# Shaping a nanobody against a Nocardia S1 motif protein

The target is an S1 motif domain-containing protein from Nocardia, possibly just one domain of it. The site lies mostly on β-strands, where a hydrophobic patch is bordered by charged side chains and accessible backbone.

Target sequence: MSRTIRIPAAELADHVGESVVGYGTLTQAGVVQPGGDLVVAVFGVETNRREKSFTPGQLVELEVTE

Starting nanobody (VHH, 124 residues): QVQLQESGGGLVQPGGSLRLSCAASGFTFSDYNMSWVRQAPGEGREWVSDISSGDDSTFYADSVKGRFTIARDNVKNTLYLLMDSLKSDDTAVYYCARTSFSPDNPRKVYLGHWGQGTQVTVSS

Computed backbone of the complex, before any changes:
Amino acid sequence: MSRTIRIPAAELADHVGESVVGYGTLTQAGVVQPGGDLVVAVFGVETNRREKSFTPGQLVELEVTE
Amino acid sequence: QVQLQESGGGLVQPGGSLRLSCAASGFTFSDYNMSWVRQAPGEGREWVSDISSGDDSTFYADSVKGRFTIARDNVKNTLYLLMDSLKSDDTAVYYCARTSFSPDNPRKVYLGHWGQGTQVTVSS
Repeated sequence: MSRTIRIPAAELADHVGESVVGYGTLTQAGVVQPGGDLVVAVFGVETNRREKSFTPGQLVELEVTE
Repeated sequence: QVQLQESGGGLVQPGGSLRLSCAASGFTFSDYNMSWVRQAPGEGREWVSDISSGDDSTFYADSVKGRFTIARDNVKNTLYLLMDSLKSDDTAVYYCARTSFSPDNPRKVYLGHWGQGTQVTVSS
């Protein structure tokens, strides 16, 4: 069974390969330099690639596979 | 080559409005988050606003929230910043920027592709 956890978006880079509820498979994430005020995440691959910004403290839900 | 060209700056009175534009070429504009940043004389770069590529969600620095609006036109490959209720603290050169993940550290993102900027000056 899958379950979800909520994490700050600042931690997304530790979860590449996992699914984010509402966005799909996380393929890359990083913190904008300098300043660190924004997280940029990449979802999908190739022709379905999407970028999404988050504030670092914004909570996101990860699907955890069992 | 990535090219970004800003325009629309000028001299305005406090409380005035401007619309900045950024023409983009040399990359697939719709695939990338785009940002506005600004730099006042003698100051470091300050992030102003960001718009996401997938869902066009928008983000603003606290100093501009409620006064500025970021928008994009993926058909014209153009980024906009609508500035209302301008204050003297908004005086700066404004740049549009594309996000770029660091090749050496994929956990770092730079606003790494800048145009030449457009000057906004707010004075009475």

Numbering is sequential along each chain and follows no antibody scheme. The structures and binding effects described here all come from prediction, not measurement.

Initially, the binder's CDR1 and CDR2 meet the target stretch from R49 to T55. In CDR3, F101 and V109 cover the patch around target V40, while R107 reaches helical target residues A13 and D14.

## The polar strand and the neighbouring patch

The first variant, N33F/K108D, ranks far lower than the start, with no reliable pose. Binder N33 in CDR1 hydrogen-bonds to target S53, which phenylalanine's side chain cannot do, and K108D reverses a CDR3 charge beside target Q33. Either could be responsible.

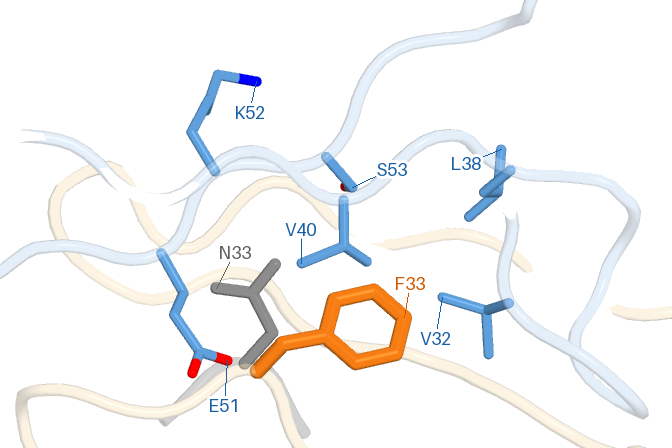
N33F, with the old side chain in gray, the new in orange, and target residues including V40, E51 and S53 in blue. Dashes in these pictures mark polar contacts in a single prediction; the description keeps to bonds found in a majority of the models.

Y32P/N33L/F59R is predicted to strengthen binding and becomes the current lead. L33 keeps the backbone hydrogen bond to target E51 and packs against target S53. In CDR2, R59 gives up phenylalanine's contact with target L38 but hydrogen-bonds to target S53 and T55, plausibly a better match for these polar residues. Position 32 remains peripheral, and binder D55 gains a salt bridge to target K52. No mutation can be credited alone.

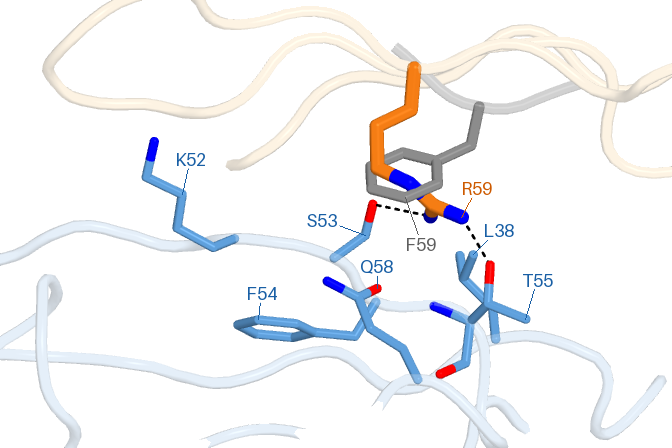
F59R beside target L38, S53, F54 and T55.

With S52R/R59S/F101V, the modelled interface deteriorates sharply, leaving no dependable pose. Arginine may crowd target K52 where binder S52 fits, serine probably cannot reach R59's partners, and valine offers less surface than F101 to target Q28 and V42.

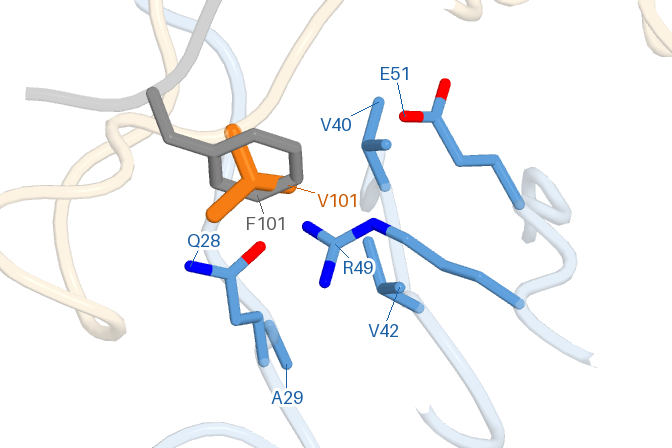
F101V near target Q28, A29, V40 and V42.

D55G/K108R ranks lower than the current lead. Glycine removes CDR2's salt bridge to target K52, while R108 rests against target Q33, where the lysine only grazed target G30. The added packing may not repay the lost charge pair.

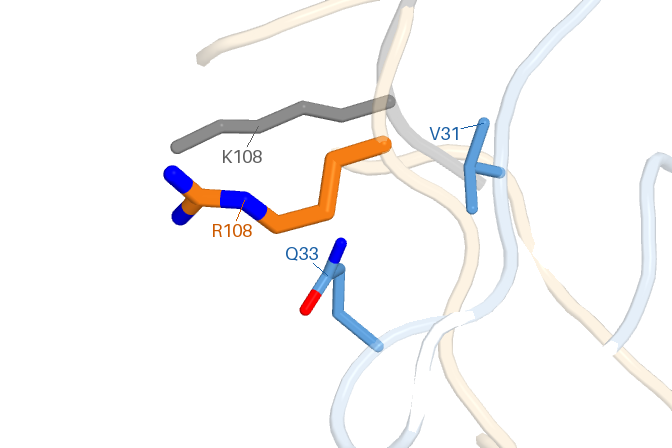
K108R with target V31 and Q33.

The modelled interface improves with S57N/T99L, and both mutations are carried forward. In CDR3, position 99 trades a hydrogen bond to target E51 and contact with V40 for packing on target V32. N57 loses serine's hydrogen bond to target K52. Meanwhile, binder L33 reaches target V40 and binder F101 reaches target A29, so better hydrophobic coverage may outweigh the polar losses.

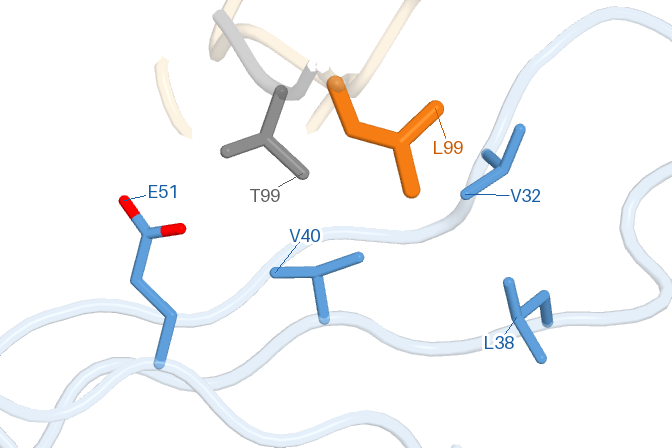
T99L among target V32, L38, V40 and E51.

## The loop bases and their surroundings

D50F/L99P is predicted to weaken binding greatly. F50 exchanges a CDR2 hydrogen bond to target S53 for packing on target V32 and L38, but P99 makes no lasting contact. Framework W47 also loses target L38, and binder L33 loses its backbone bond to target E51. The ring may displace its neighbours, or proline may distort CDR3.

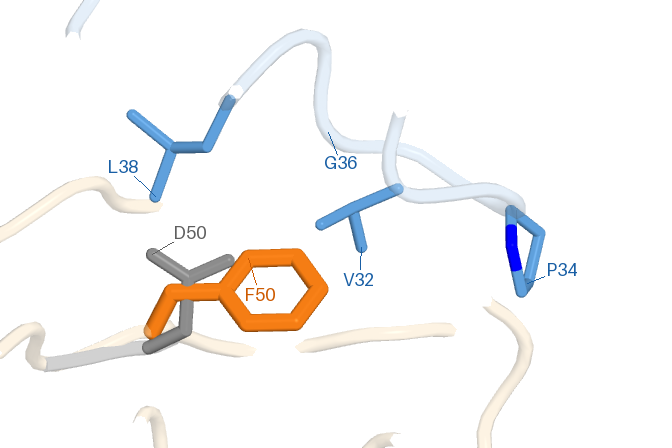
D50F near target V32 and L38, with the old binder superimposed on the new pose.

R98N/F101E ranks far lower and yields no trustworthy complex. In the current lead, binder R98 forms a salt bridge with target E51, despite lying near target R49. The variant removes that positive charge and puts a carboxylate where F101 covers target V40 and V42, both plausible penalties.

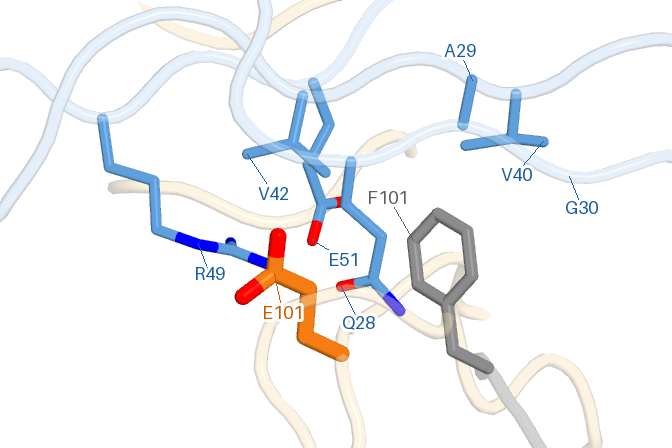
F101E, overlaid on the earlier design's pose, near target V40, V42 and E51.

F29I/G112A ranks higher and becomes the current lead. Neither position, in CDR1 and CDR3 respectively, holds a steady target contact before or after. Binder S53 nevertheless regains hydrogen bonding to the backbone of target E51, and binder L33 again touches target K52. The effect is presumably indirect, perhaps through loop shape.

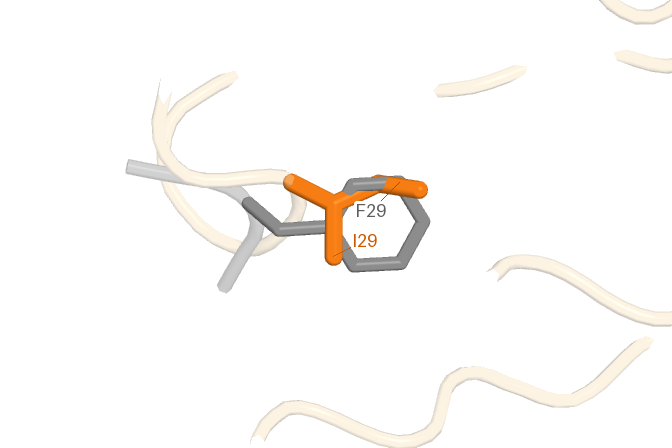
F29I, with no target residue close enough to draw.

For S52N/L99F/R107I, the modelled interface deteriorates greatly. N52 adds a hydrogen bond to the backbone of target S53, and F99 packs more fully on target V32, L38 and V40. I107 keeps the backbone pairing with target V31 but loses the salt bridge to target D14 and the hydrogen bond to A13. That loss, or strain from the larger residues at 52 and 99, may outweigh the new contacts.

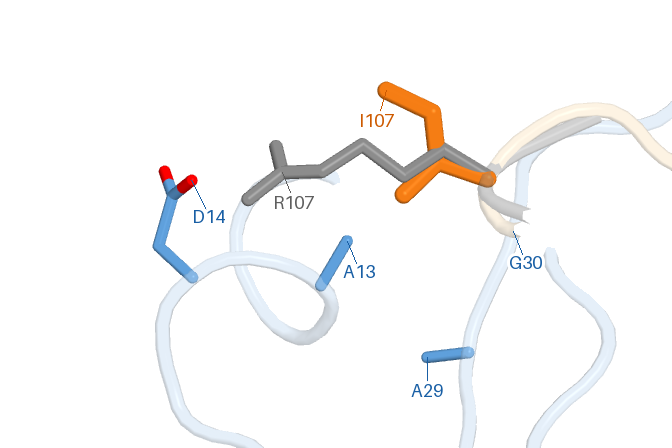
R107I beside target A13 and D14.

## Around target V40 and E51

L33I/K108D is predicted to weaken binding. I33 retains the contacts along target E51 to S53 but no longer reaches V40, perhaps because it branches closer to the backbone. D108 still touches target Q33, although its reversed charge could also matter.

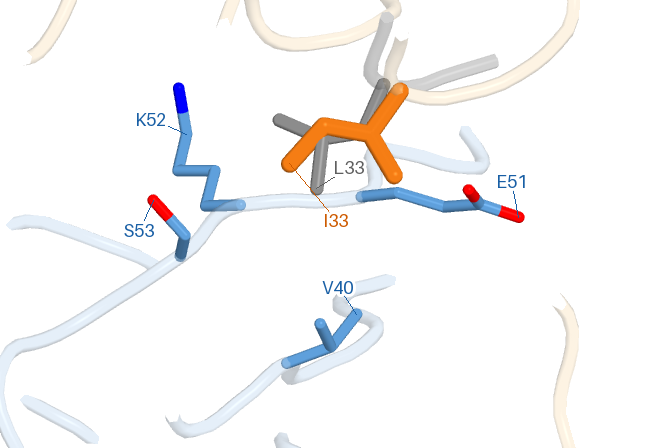
L33I with target V40, E51, K52 and S53.

L33Y/S53A/F101L ranks far lower, without a credible pose. Tyrosine may be too large for L33's space, alanine removes a hydroxyl that bonds to the backbone of target E51, and leucine replaces F101's broad ring. Their effects cannot be separated.

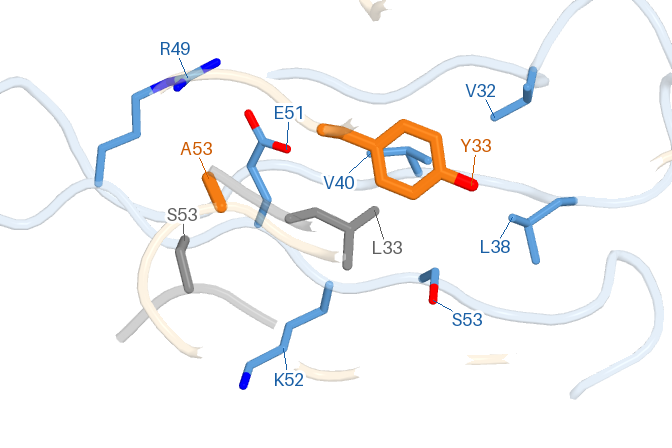
L33Y/S53A near target V40, E51, K52 and S53.

A large predicted weakening of binding follows R59V/F101Y, again with no reliable pose. Valine cannot make R59's side-chain hydrogen bonds to target S53 and T55. Tyrosine preserves the ring at 101, but its hydroxyl may be awkward to bury near target V40 and V42.

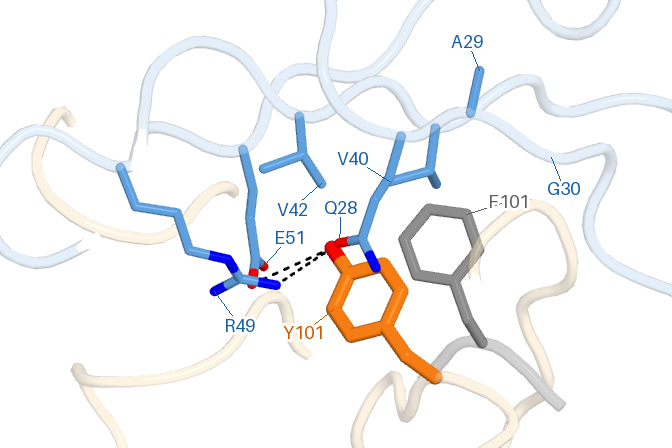
F101Y among target Q28, V40, V42, R49 and E51.

D50Y/F101Y/R107V also ranks far lower, and its placement is uncertain. Binder D50's hydrogen bond to target S53 and binder R107's salt bridge to target D14 both rely on side chains replaced here, so F101Y still cannot be judged alone.

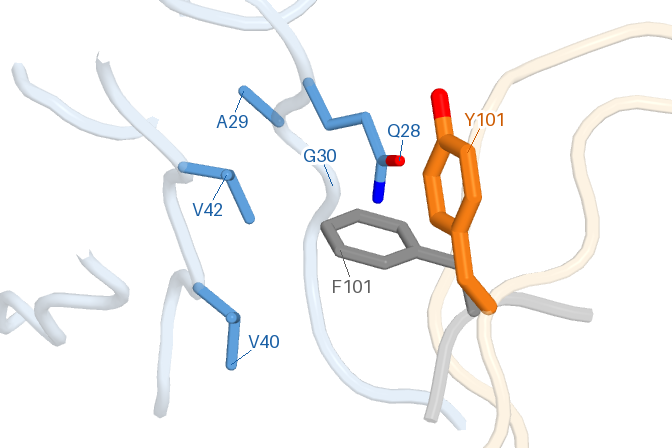
F101Y with target Q28, A29, G30, V40 and V42.

With L33F/S53D/K108Q, the modelled interface deteriorates severely. F33 retains only the packing on target S53, and binder D53 loses serine's bonds to the backbone of target E51, possibly through repulsion between the acids. Q108 still meets target Q33, but binder R59 loses hydrogen bonds to target S53 and T55, suggesting a disturbance along the strand.

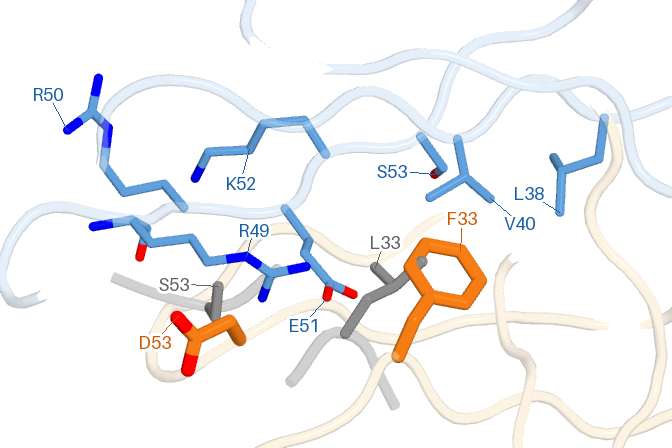
L33F/S53D beside target V40 and R49 through S53.

S52G/S53R ranks lower than the current lead. G52 gives up packing on target K52, and R53 bonds to the backbone of target T47 and R49 instead of E51. Binder N57 picks up target K52, but binder D55 loses its salt bridge there. The rearranged CDR2 contacts appear to be a poorer substitute.

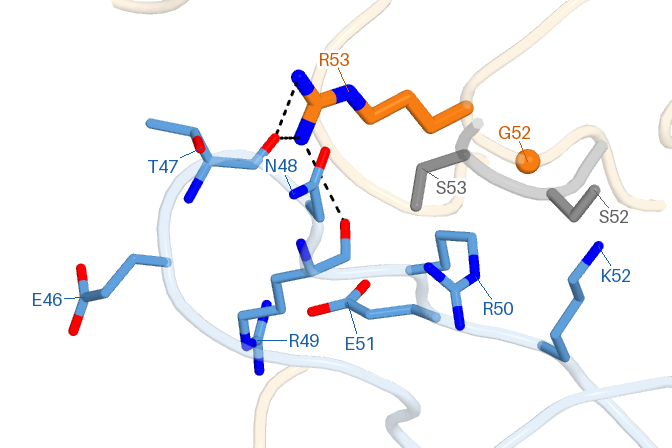
S52G/S53R near target T47, R49, E51 and K52.

## The helix and the strand edges

P106Y/R107Y is predicted to weaken binding. Y106 only brushes target Q28 and A29, losing proline's backbone hydrogen bond to Q28. Y107 keeps the packing on target A13 and the pairing with V31, but a neutral ring cannot replace the salt bridge to target D14.

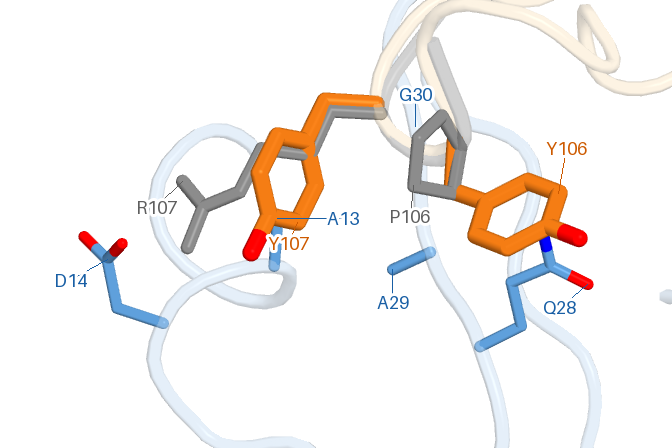
P106Y/R107Y with target A13, D14, Q28 and A29.

The modelled interface also deteriorates with P32H/R107W. Histidine, like proline, scarcely meets target E51. W107 keeps only the backbone pairing with target V31, so losing target A13 and D14 is the likelier cause.

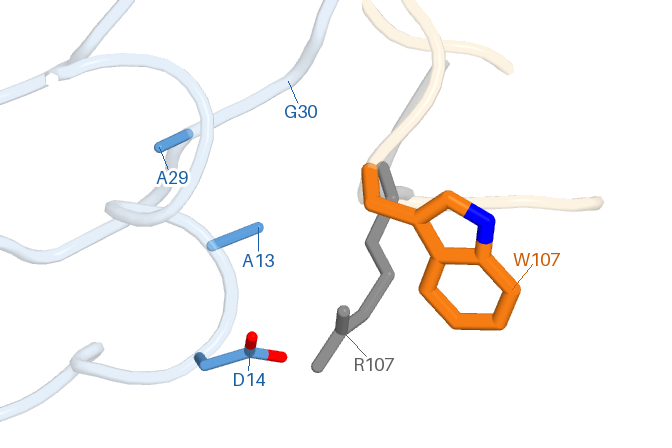
R107W near target A13, D14, A29 and G30.

P32Y/L33F/N105D ranks far lower. Y32 stays marginal, and position 105 in CDR3 has no stable contact either way. F33 keeps most of leucine's contacts but loses target K52, while binder R59, P106 and R107 lose hydrogen bonds to target T55, Q28 and A13, respectively. A bulkier CDR1 may alter how the whole binder sits.

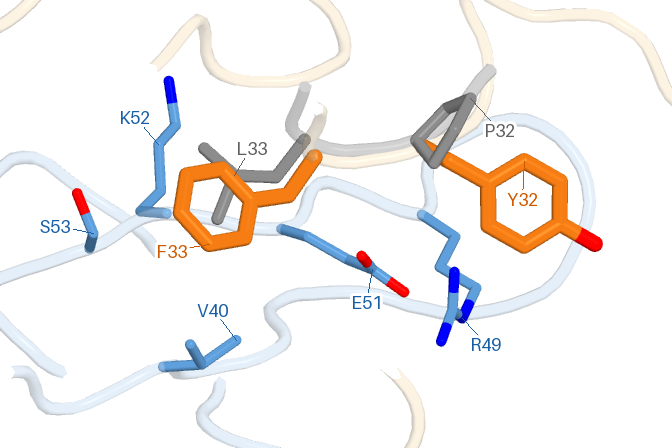
P32Y/L33F beside target V40, R49, E51 and S53.

R59F/V109D is predicted to weaken binding greatly, and the pose shifts. Binder V109 packs on target G30, V31, V32 and V40 and pairs with the backbone of V31 and Q33, whereas D109 merely touches Q33. F59 exchanges arginine's hydrogen bonds for packing on target K52. Since the start accommodates F59, a charge on the hydrophobic patch is the stronger suspect.

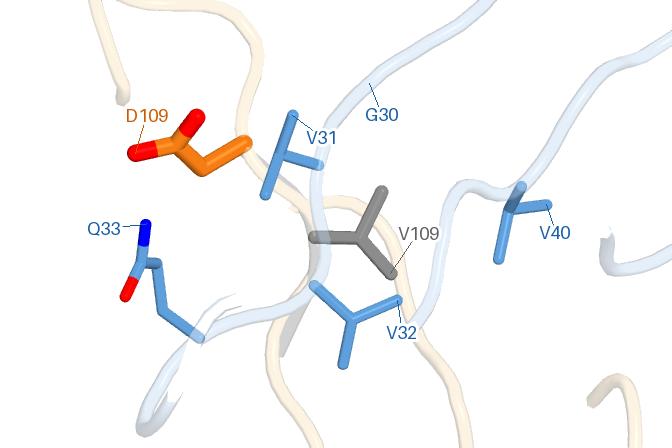
V109D among target G30, V31, V32, Q33 and V40.

## The whole interface

The best design carries F29I/Y32P/N33L/S57N/F59R/T99L/G112A. It ranks far higher than the start, and its interface is predicted with confidence.

Final sequence: QVQLQESGGGLVQPGGSLRLSCAASGFTISDPLMSWVRQAPGEGREWVSDISSGDDNTRYADSVKGRFTIARDNVKNTLYLLMDSLKSDDTAVYYCARLSFSPDNPRKVYLAHWGQGTQVTVSS

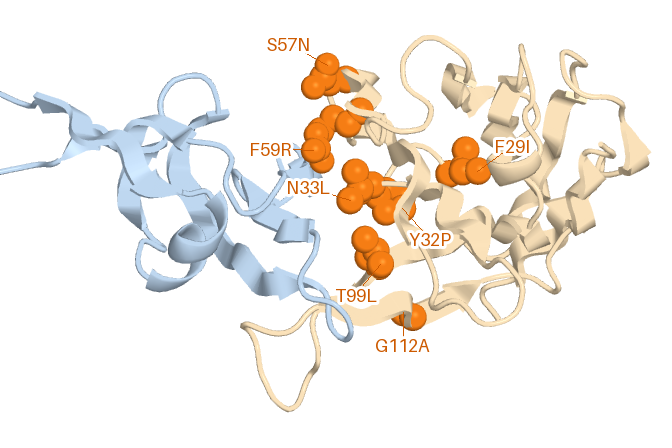
The final complex, with the target pale blue, the binder pale orange and side chains that differ from the start as orange spheres.

The predictions favor a closely fitted hydrophobic centre, with binder L33, F101 and V109 around target V40, L99 nearby, and framework W47 on target L38. Backbone pairing flanks this centre: binder S53 meets target E51, while binder R107 and V109 align with the target's V31–Q33 stretch.

At the rim, they favor matched polar partners: binder R107 for target D14, binder D55 for target K52, binder D50 for target S53, and binder R59 for target S53 and T55. Small serines suit binder positions 52 and 53, and the I29/A112 pair appears to help indirectly.

The predictions disfavor aromatics at binder positions 33 and 50, acids at 101 or 109, and replacement of F101 or R107 generally. Because every variant combines mutations, these preferences remain inferences, best supported where the same pattern recurs with different partners.